Designing a minibinder against a HIRAN domain

A phenylalanine set in a loop, close to two glycines, is the landmark of this site on the HIRAN domain-containing protein from Desulfofundulus. The starting design is a helical minibinder of 80 residues. All structures here are computed, and each gain or loss in binding is a prediction rather than a measurement.

Target sequence: MLDRSLVFTLANRLCRLGVPRPDALRRAWRMIKQKRFATRVAGVTFGRRQEALARLVKYPAGAVRFRLAREPNGFDPNAVAVYAEVAGKGRYKIGYLPRGAAALFSAVLDREGTAVRVAEGRVTGGRYAGWNRGLNLVLELAGCADVREAA

Starting binder: MNEIKKIFKKYGIDDPRMMYPEFMRSAKLDGADKAIKESVFSVKYLLSKNEKYKNDPEKLKKELKKFKKELKKAEKKLKA

Here is the predicted structure of the unmutated complex.
């Protein structure tokens, strides 16, 4: 359920990260009302992830999907990994949601009656030598009825 | 500034907040040797696009060995 209870859960998570309570409430309400949330993917320079991003831009539209997966660990119990999937080729970790987004979306992913889907994924940068590529996502929230369809 | 962050910045990683947290996560979960190897892949990709190195594979190889040594030394100091 995308409701007042979830708003307070999200705000409390932001407060634990040091966001002042008025800002935390404002951001939590915005997330629930807008239902679409733009975020960058963190950690895209680590390992072979830059090489992976460079390959992803060469696939035709619709061949690549991005998936979120909970990855709680001793470093970050809220961690949400971001994977790229190409049909017939398994998946590759591109990075993680940033700490703030992870705190919010881990709560949504763990909550019964809510779901998150990756509506868009766009590889950015890389137009010049030495310029790192990035990945921007648009995440969509879904309520109880939408969760039954998505799950 | 953390010595590992300084090394990443020296080798052209402009946002050490992104690389440093990933290094620490990998070191904790997969071990320091794995985290260092993954960092070398990152720097190799970056330097292979650089005008100084893209046509000089021996120079690239030397620079990567320097990076690996520096990172390994800094990681050992962090554990001590």
């Amino acid at each position: 359920m995308l409701d007042r209870s979830l708003v307070f859960t999200l705000a409390n998570r932001l407060c634990r990260l040091g966001v002042p309570r008025p800002d935390a409430l404002r951001r939590a309400w915005r997330m629930i009302k807008q239902k679409r949330f733009a975020t960058r993917v963190a950690g895209v320079t680590f390992g072979r992830r830059q090489e992976a991003l460079a390959r992803l831009v060469k696939y035709p539209a619709g061949a690549v999907r991005f998936r979120l997966a909970r990855e709680p660990n001793g470093f970050d119990p809220n961690a949400v990994a971001v994977y790229a999937e190409v049909a017939g080729k398994g998946r590759y970790k591109i990075g993680y949601l940033p700490r703030g987004a992870a705190a919010l979306f881990s709560a949504v992913l763990d909550r019964e009656g809510t779901a998150v889907r990756v509506a868009e994924g766009r590889v950015t940068g890389g137009r010049y030598a030495g310029w790192n590529r990035g990945l921007n996502l648009v995440l969509e929230l879904a309520g109880c009825a939408d969760v039954r369809e998505a799950a | 500034m953390n010595e590992i962050k300084k090394i990443f910045k020296k080798y052209g990683i402009d946002d050490p907040r992104m690389m440093y947290p990933e290094f620490m996560r990998s070191a904790k979960l997969d071990g320091a040797d794995k985290a260092i190897k993954e960092s070398v892949f990152s720097v190799k990709y970056l330097l292979s696009k650089n005008e100084k190195y893209k046509n000089d594979p021996e120079k690239l190889k030397k620079e990567l060995k320097k990076f690996k040594k520096e990172l390994k030394k800094a990681e050992k100091k962090l554990k001590a």

In the starting model, binder helix 2 lies against target Phe46, Phe75 and Tyr96, while helix 3 follows the target from Thr45 to Glu51. Each step makes substitutions in the reference, the best design so far, and is compared with it. Substitutions are always in the binder, and are dropped unless the variant becomes the new reference.

Step 1. Problem: What does Phe23→Pro/Phe41→Glu do to the starting design? Solution: The variant is a much poorer predicted binder. Phe41, in helix 3, rests on target Gly47 and Arg48, while Phe23, in helix 2, only grazes target Phe46. The variant has no reliable placement on the target. Proline may distort the helix, and glutamate lacks a flat surface to lay on the loop, but the two effects cannot be separated.

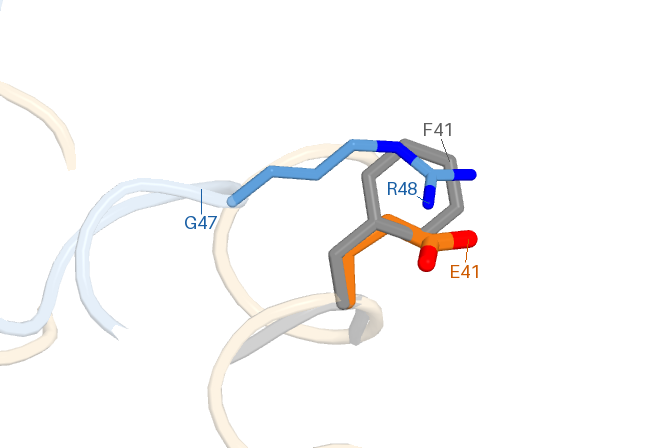
Phe41→Glu, overlaid on the earlier pose, with the old side chain gray, the new one orange and target Gly47 and Arg48 blue. Here and below, any dashes link polar atoms that lie close in one sampled model; only those that persist from model to model count as bonds in the text.

Step 2. Problem: How does Phe23→Tyr/Phe41→Thr fare at the same positions? Solution: It is predicted to be damaging, and the model cannot settle on a complex. Tyrosine keeps the ring at position 23 but adds a hydroxyl that needs room. Threonine is small and favors helices less, so it may cover target Gly47 and Arg48 poorly.

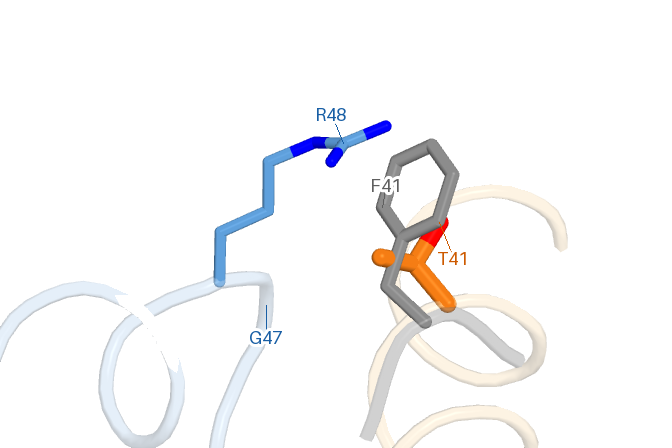
Phe41→Thr beside target Gly47 and Arg48.

Step 3. Problem: What follows from Gly31→Asn/Lys34→Tyr? Solution: A poorer predicted binder results, with an uncertain position on the target. Neither Gly31, in a binder loop, nor Lys34, in helix 3, holds a lasting target contact, so contacts do not explain the loss. The turn between the helices may be disturbed.

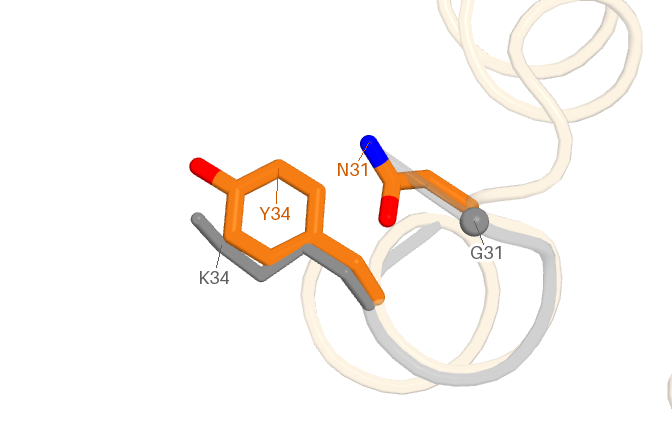
Gly31→Asn/Lys34→Tyr overlaid on the earlier pose, with no target residue near enough to draw.

Step 4. Problem: How does helix 2 respond to Lys28→Arg/Leu29→Tyr? Solution: The pair is predicted to be damaging. In the reference, Lys28 just brushes target Gly74 and Phe75, and Leu29 has no consistent partner. The bulkier replacements yield no trustworthy complex, and such sparse contacts leave the cause open.

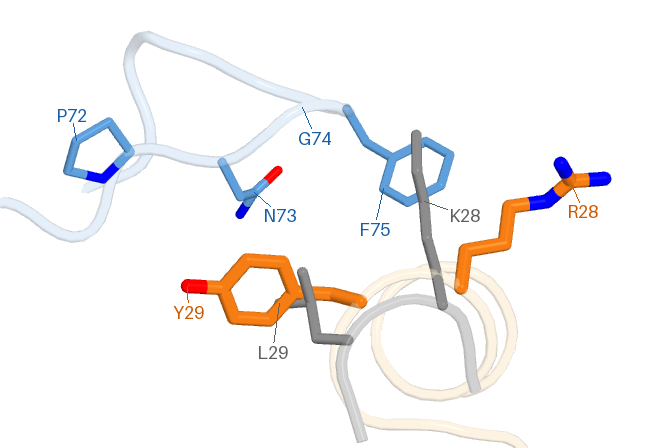
Lys28→Arg/Leu29→Tyr near target Pro72, Asn73, Gly74 and Phe75.

Step 5. Problem: What is the effect of Glu22→Gln/Lys49→Gln? Solution: This variant is a better predicted binder and becomes the reference. In helix 2, Gln22 keeps the glutamate's packing against target Gly43, Phe46 and Tyr96, and trades a salt bridge to target Arg49 for a hydrogen bond. A neutral amide may be easier to bury beside aromatic rings. In helix 3, binder Lys49 only skims target Ala129 and Gly130, whereas Gln49 lies against Gly130 and hydrogen-bonds to its backbone. Either substitution could supply the gain.

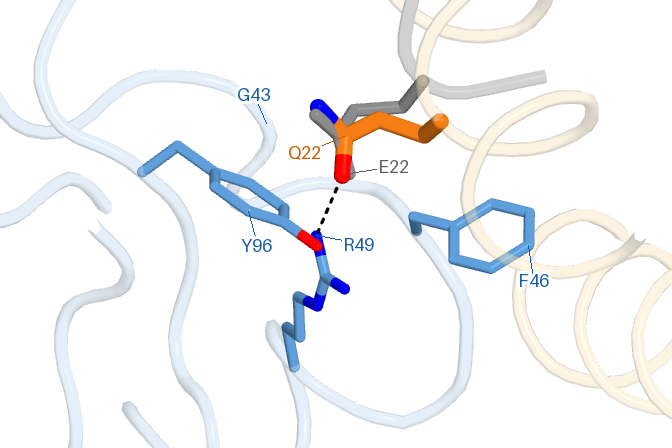
Glu22→Gln among target Gly43, Phe46, Arg49 and Tyr96.

Step 6. Problem: Where does Arg25→His/Ser42→Met take the new reference? Solution: It is predicted to be severely damaging, and no dependable complex emerges. Arg25, in helix 2, lies on target Phe75 and Tyr96 and forms a salt bridge with target Asp76, which histidine is unlikely to keep. Ser42, in helix 3, fits against target Phe46 and Gly47 and hydrogen-bonds to the backbone of that loop. Methionine has no hydroxyl and may be too long for this close approach.

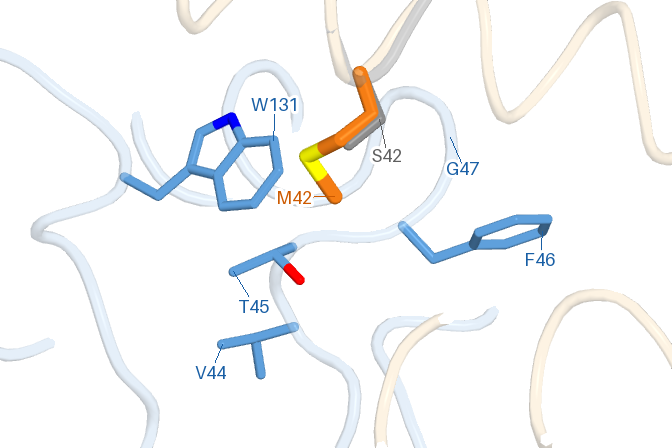
Ser42→Met overlaid on the earlier pose, beside target Thr45, Phe46, Gly47 and Trp131.

Step 7. Problem: What happens with Tyr45→Arg/Gln49→Lys, both in helix 3? Solution: The result is a far poorer predicted binder. Binder Tyr45 contacts target Gln50, Glu51 and Trp131, and Gln49 bonds to the backbone of target Gly130, but the variant has no clear binding position. Added positive charge near target Arg48 is one possible cause.

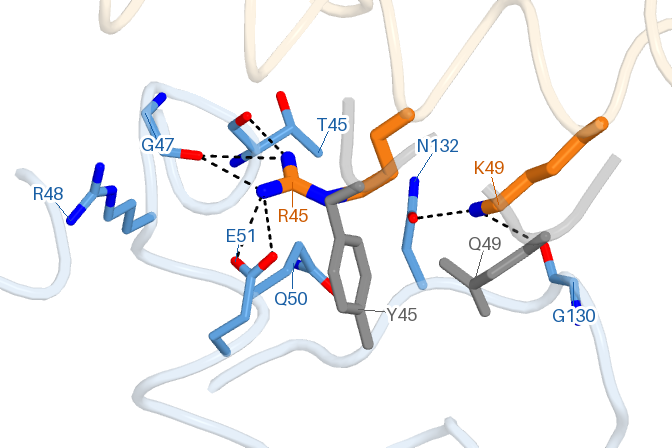
Tyr45→Arg/Gln49→Lys near target Arg48, Gln50, Glu51 and Gly130.

Step 8. Problem: What about Pro21→Arg/Gln49→Lys? Solution: The pair is predicted to be advantageous, and it makes the new reference. Pro21, in helix 2, has no regular target contact, whereas Arg21 reaches target Phe75, whose ring suits arginine's long chain and flat, charged tip. Binder Lys49 stays against target Gly130 without the hydrogen bond. Binder Ser42 also shifts, giving up its packing on target Phe46 and Gly47 and exchanging its main-chain bond with Gly47 for one from its side chain. Since lysine returns here in an improved design, Tyr45→Arg is the likelier source of the loss in step 7.

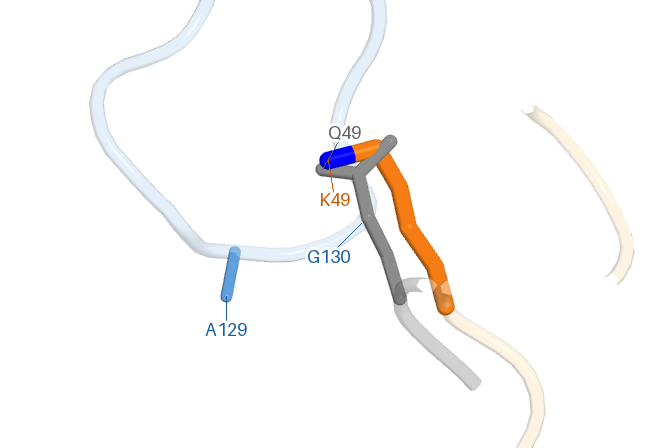
Gln49→Lys beside target Ala129 and Gly130.

Step 9. Problem: How does Ala35→Thr/Lys49→Arg compare? Solution: It is a poorer predicted binder. Thr35, in helix 3, touches target Phe46 as lightly as alanine does. Binder Arg49 keeps the contact with target Gly130 and adds a hydrogen bond to its backbone, but binder Glu38 loses its backbone-to-backbone bond with target Gly47. A bond gained at the edge may not repay one lost at the center.

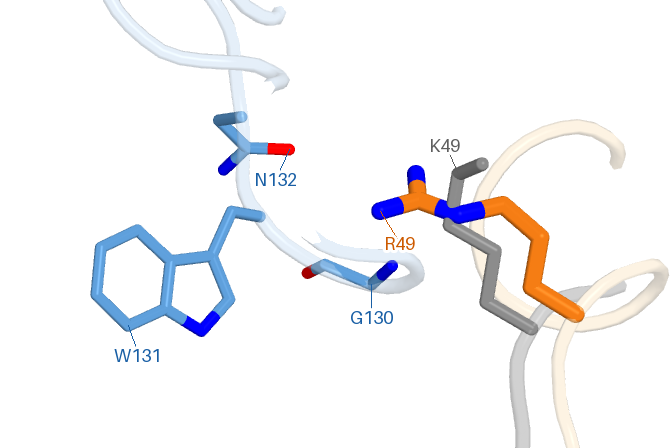
Lys49→Arg beside target Gly130, Trp131 and Asn132.

Step 10. Problem: What comes of Ser26→Met/Phe41→Asp? Solution: The prediction is that it is highly damaging, with no convincing complex. Ser26, in helix 2, sits against target Phe46, where methionine may not fit. Aspartate removes the Phe41 ring from target Gly47 and Arg48. As with glutamate in step 1, a charge that could pair with Arg48 fails to rescue the variant.

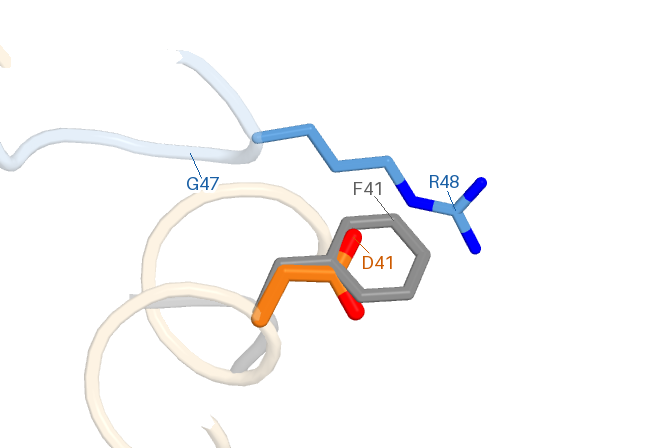
Phe41→Asp overlaid on the earlier pose, next to target Gly47 and Arg48.

Step 11. Problem: What does Tyr20→Phe/Ser42→Asn do? Solution: It gives a much poorer predicted binder, which cannot be placed with confidence. Tyr20, in helix 2, meets target Phe75, and phenylalanine at least preserves its ring. Ser42 hydrogen-bonds to the backbone of target Thr45 and Gly47. Asparagine is polar too, so its greater size may be the trouble, as with methionine, though neither is tested alone.

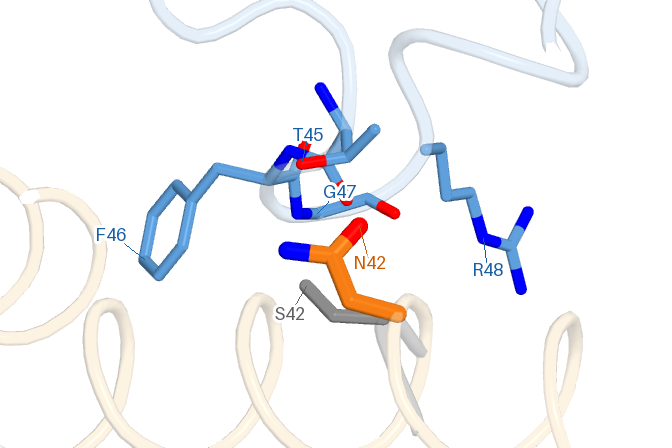
Ser42→Asn overlaid on the earlier pose, beside target Thr45, Phe46, Gly47 and Arg48.

Step 12. Problem: How is Met19→Phe/Ser39→Phe received? Solution: These substitutions are predicted to be very damaging. Met19, in helix 2, lies over target Thr45 and Phe46, and Ser39, in helix 3, is at the fringe of Phe46. The variant's position is unresolved, perhaps because rigid rings crowd a space that flexible methionine and small serine can share.

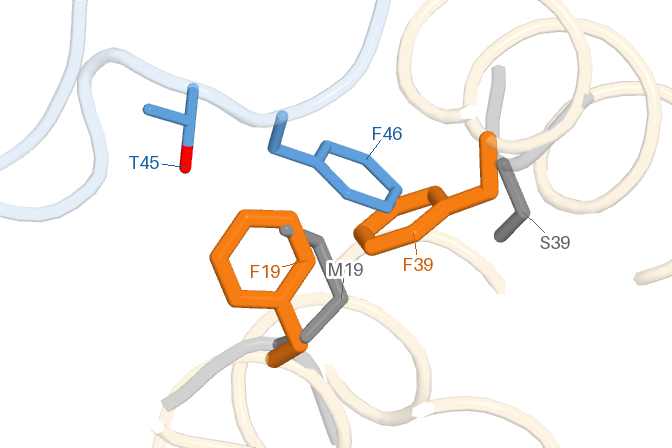
Met19→Phe/Ser39→Phe overlaid on the earlier pose, around target Thr45 and Phe46.

Step 13. Problem: What results from Gln22→Ile/Ala35→Trp? Solution: The variant is a far poorer predicted binder and lacks a credible complex. Isoleucine cannot replace the hydrogen bond from Gln22 to target Arg49, and its branched shape may fit badly among target Gly43, Phe46 and Tyr96. Tryptophan also adds considerable bulk where Ala35 just reaches Phe46.

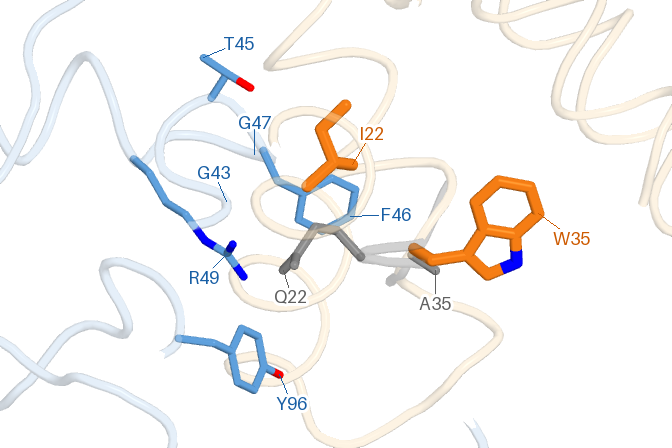
Gln22→Ile/Ala35→Trp overlaid on the earlier pose, near target Gly43, Phe46, Arg49 and Tyr96.

Step 14. Problem: How does Arg25→Ile/Tyr45→Asn turn out? Solution: It is predicted to be advantageous and takes over as the reference. Arg25 by now rests only on target Tyr96, while Ile25 also meets target Asn73 and Phe75, suggesting that a compact hydrophobic group suits this aromatic patch. Binder Asn45 keeps the tyrosine's contact with target Gln50 but loses target Glu51. The credit cannot be divided, but neither the charge at position 25 nor the ring at 45 is required.

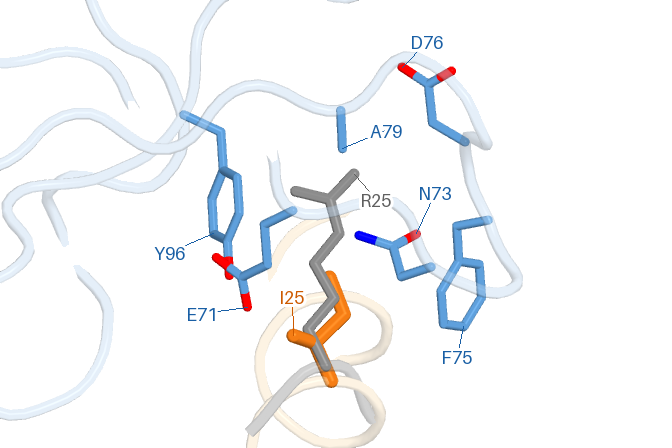
Arg25→Ile among target Asn73, Phe75, Asp76 and Tyr96.

Step 15. Problem: What is the outcome of Gln22→Glu/Phe23→Val? Solution: It is a much poorer predicted binder, with no well-defined position. Gln22 packs against target Gly43, Phe46 and Tyr96 and bonds to target Arg49, but glutamate fills that role in the starting design. Suspicion therefore falls more on valine. Phe23 hardly reaches target Phe46, so its ring may instead support the binder's fold.

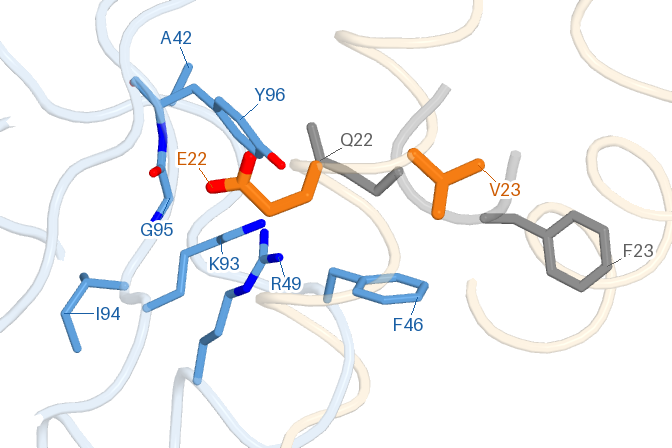
Gln22→Glu/Phe23→Val near target Phe46, Arg49 and Tyr96.

Step 16. Problem: How does Gln22→Arg/Phe23→Leu fare? Solution: This pair is predicted to be severely damaging, leaving the complex uncertain. Arginine puts a positive charge where Gln22 hydrogen-bonds to target Arg49, inviting repulsion. Leucine keeps position 23 hydrophobic but loses the ring beside target Phe46. Either could be responsible.

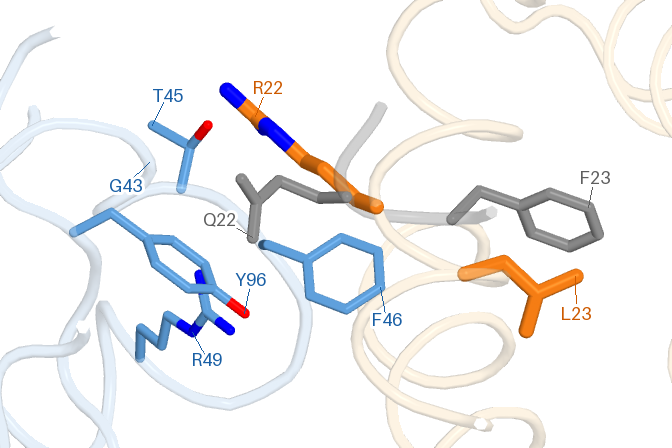
Gln22→Arg/Phe23→Leu near target Gly43, Phe46, Arg49 and Tyr96.

The best design is the reference from step 14, which carries Pro21→Arg/Glu22→Gln/Arg25→Ile/Tyr45→Asn, with position 49 back at lysine. It is a far better predicted binder than the start, and its interface is modelled with confidence.

Final binder: MNEIKKIFKKYGIDDPRMMYRQFMISAKLDGADKAIKESVFSVKNLLSKNEKYKNDPEKLKKELKKFKKELKKAEKKLKA

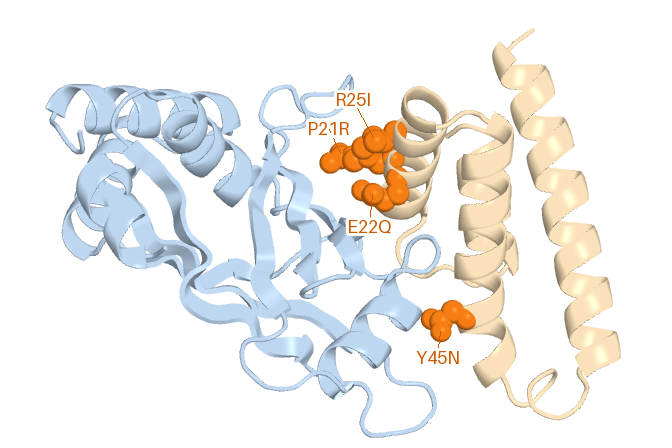
The final complex, with the target pale blue, the binder pale orange and the side chains that differ from the start as orange spheres.

The predictions favor a binder that closely surrounds target Phe46, using flexible Met19, small Ser26, Glu38 and a neutral Gln22 that can hydrogen-bond to target Arg49. They favor broad packing on target Phe75, from binder Tyr20, Arg21, Met24 and hydrophobic Ile25, which also reaches target Tyr96. Along helix 3, they favor the Phe41 ring over target Gly47 and Arg48, with the backbone of Glu38 and the small hydroxyl side chain of Ser42 bonding to Gly47. At the edge, binder Asn45 and Lys49 suffice against target Gln50 and Gly130.

The predictions disfavor replacing binder Phe23 or Phe41, enlarging binder positions 26, 35, 39 or 42, and putting arginine at binder position 22 or 45. Because every substitution is tested with a partner, each of these cautions is an inference.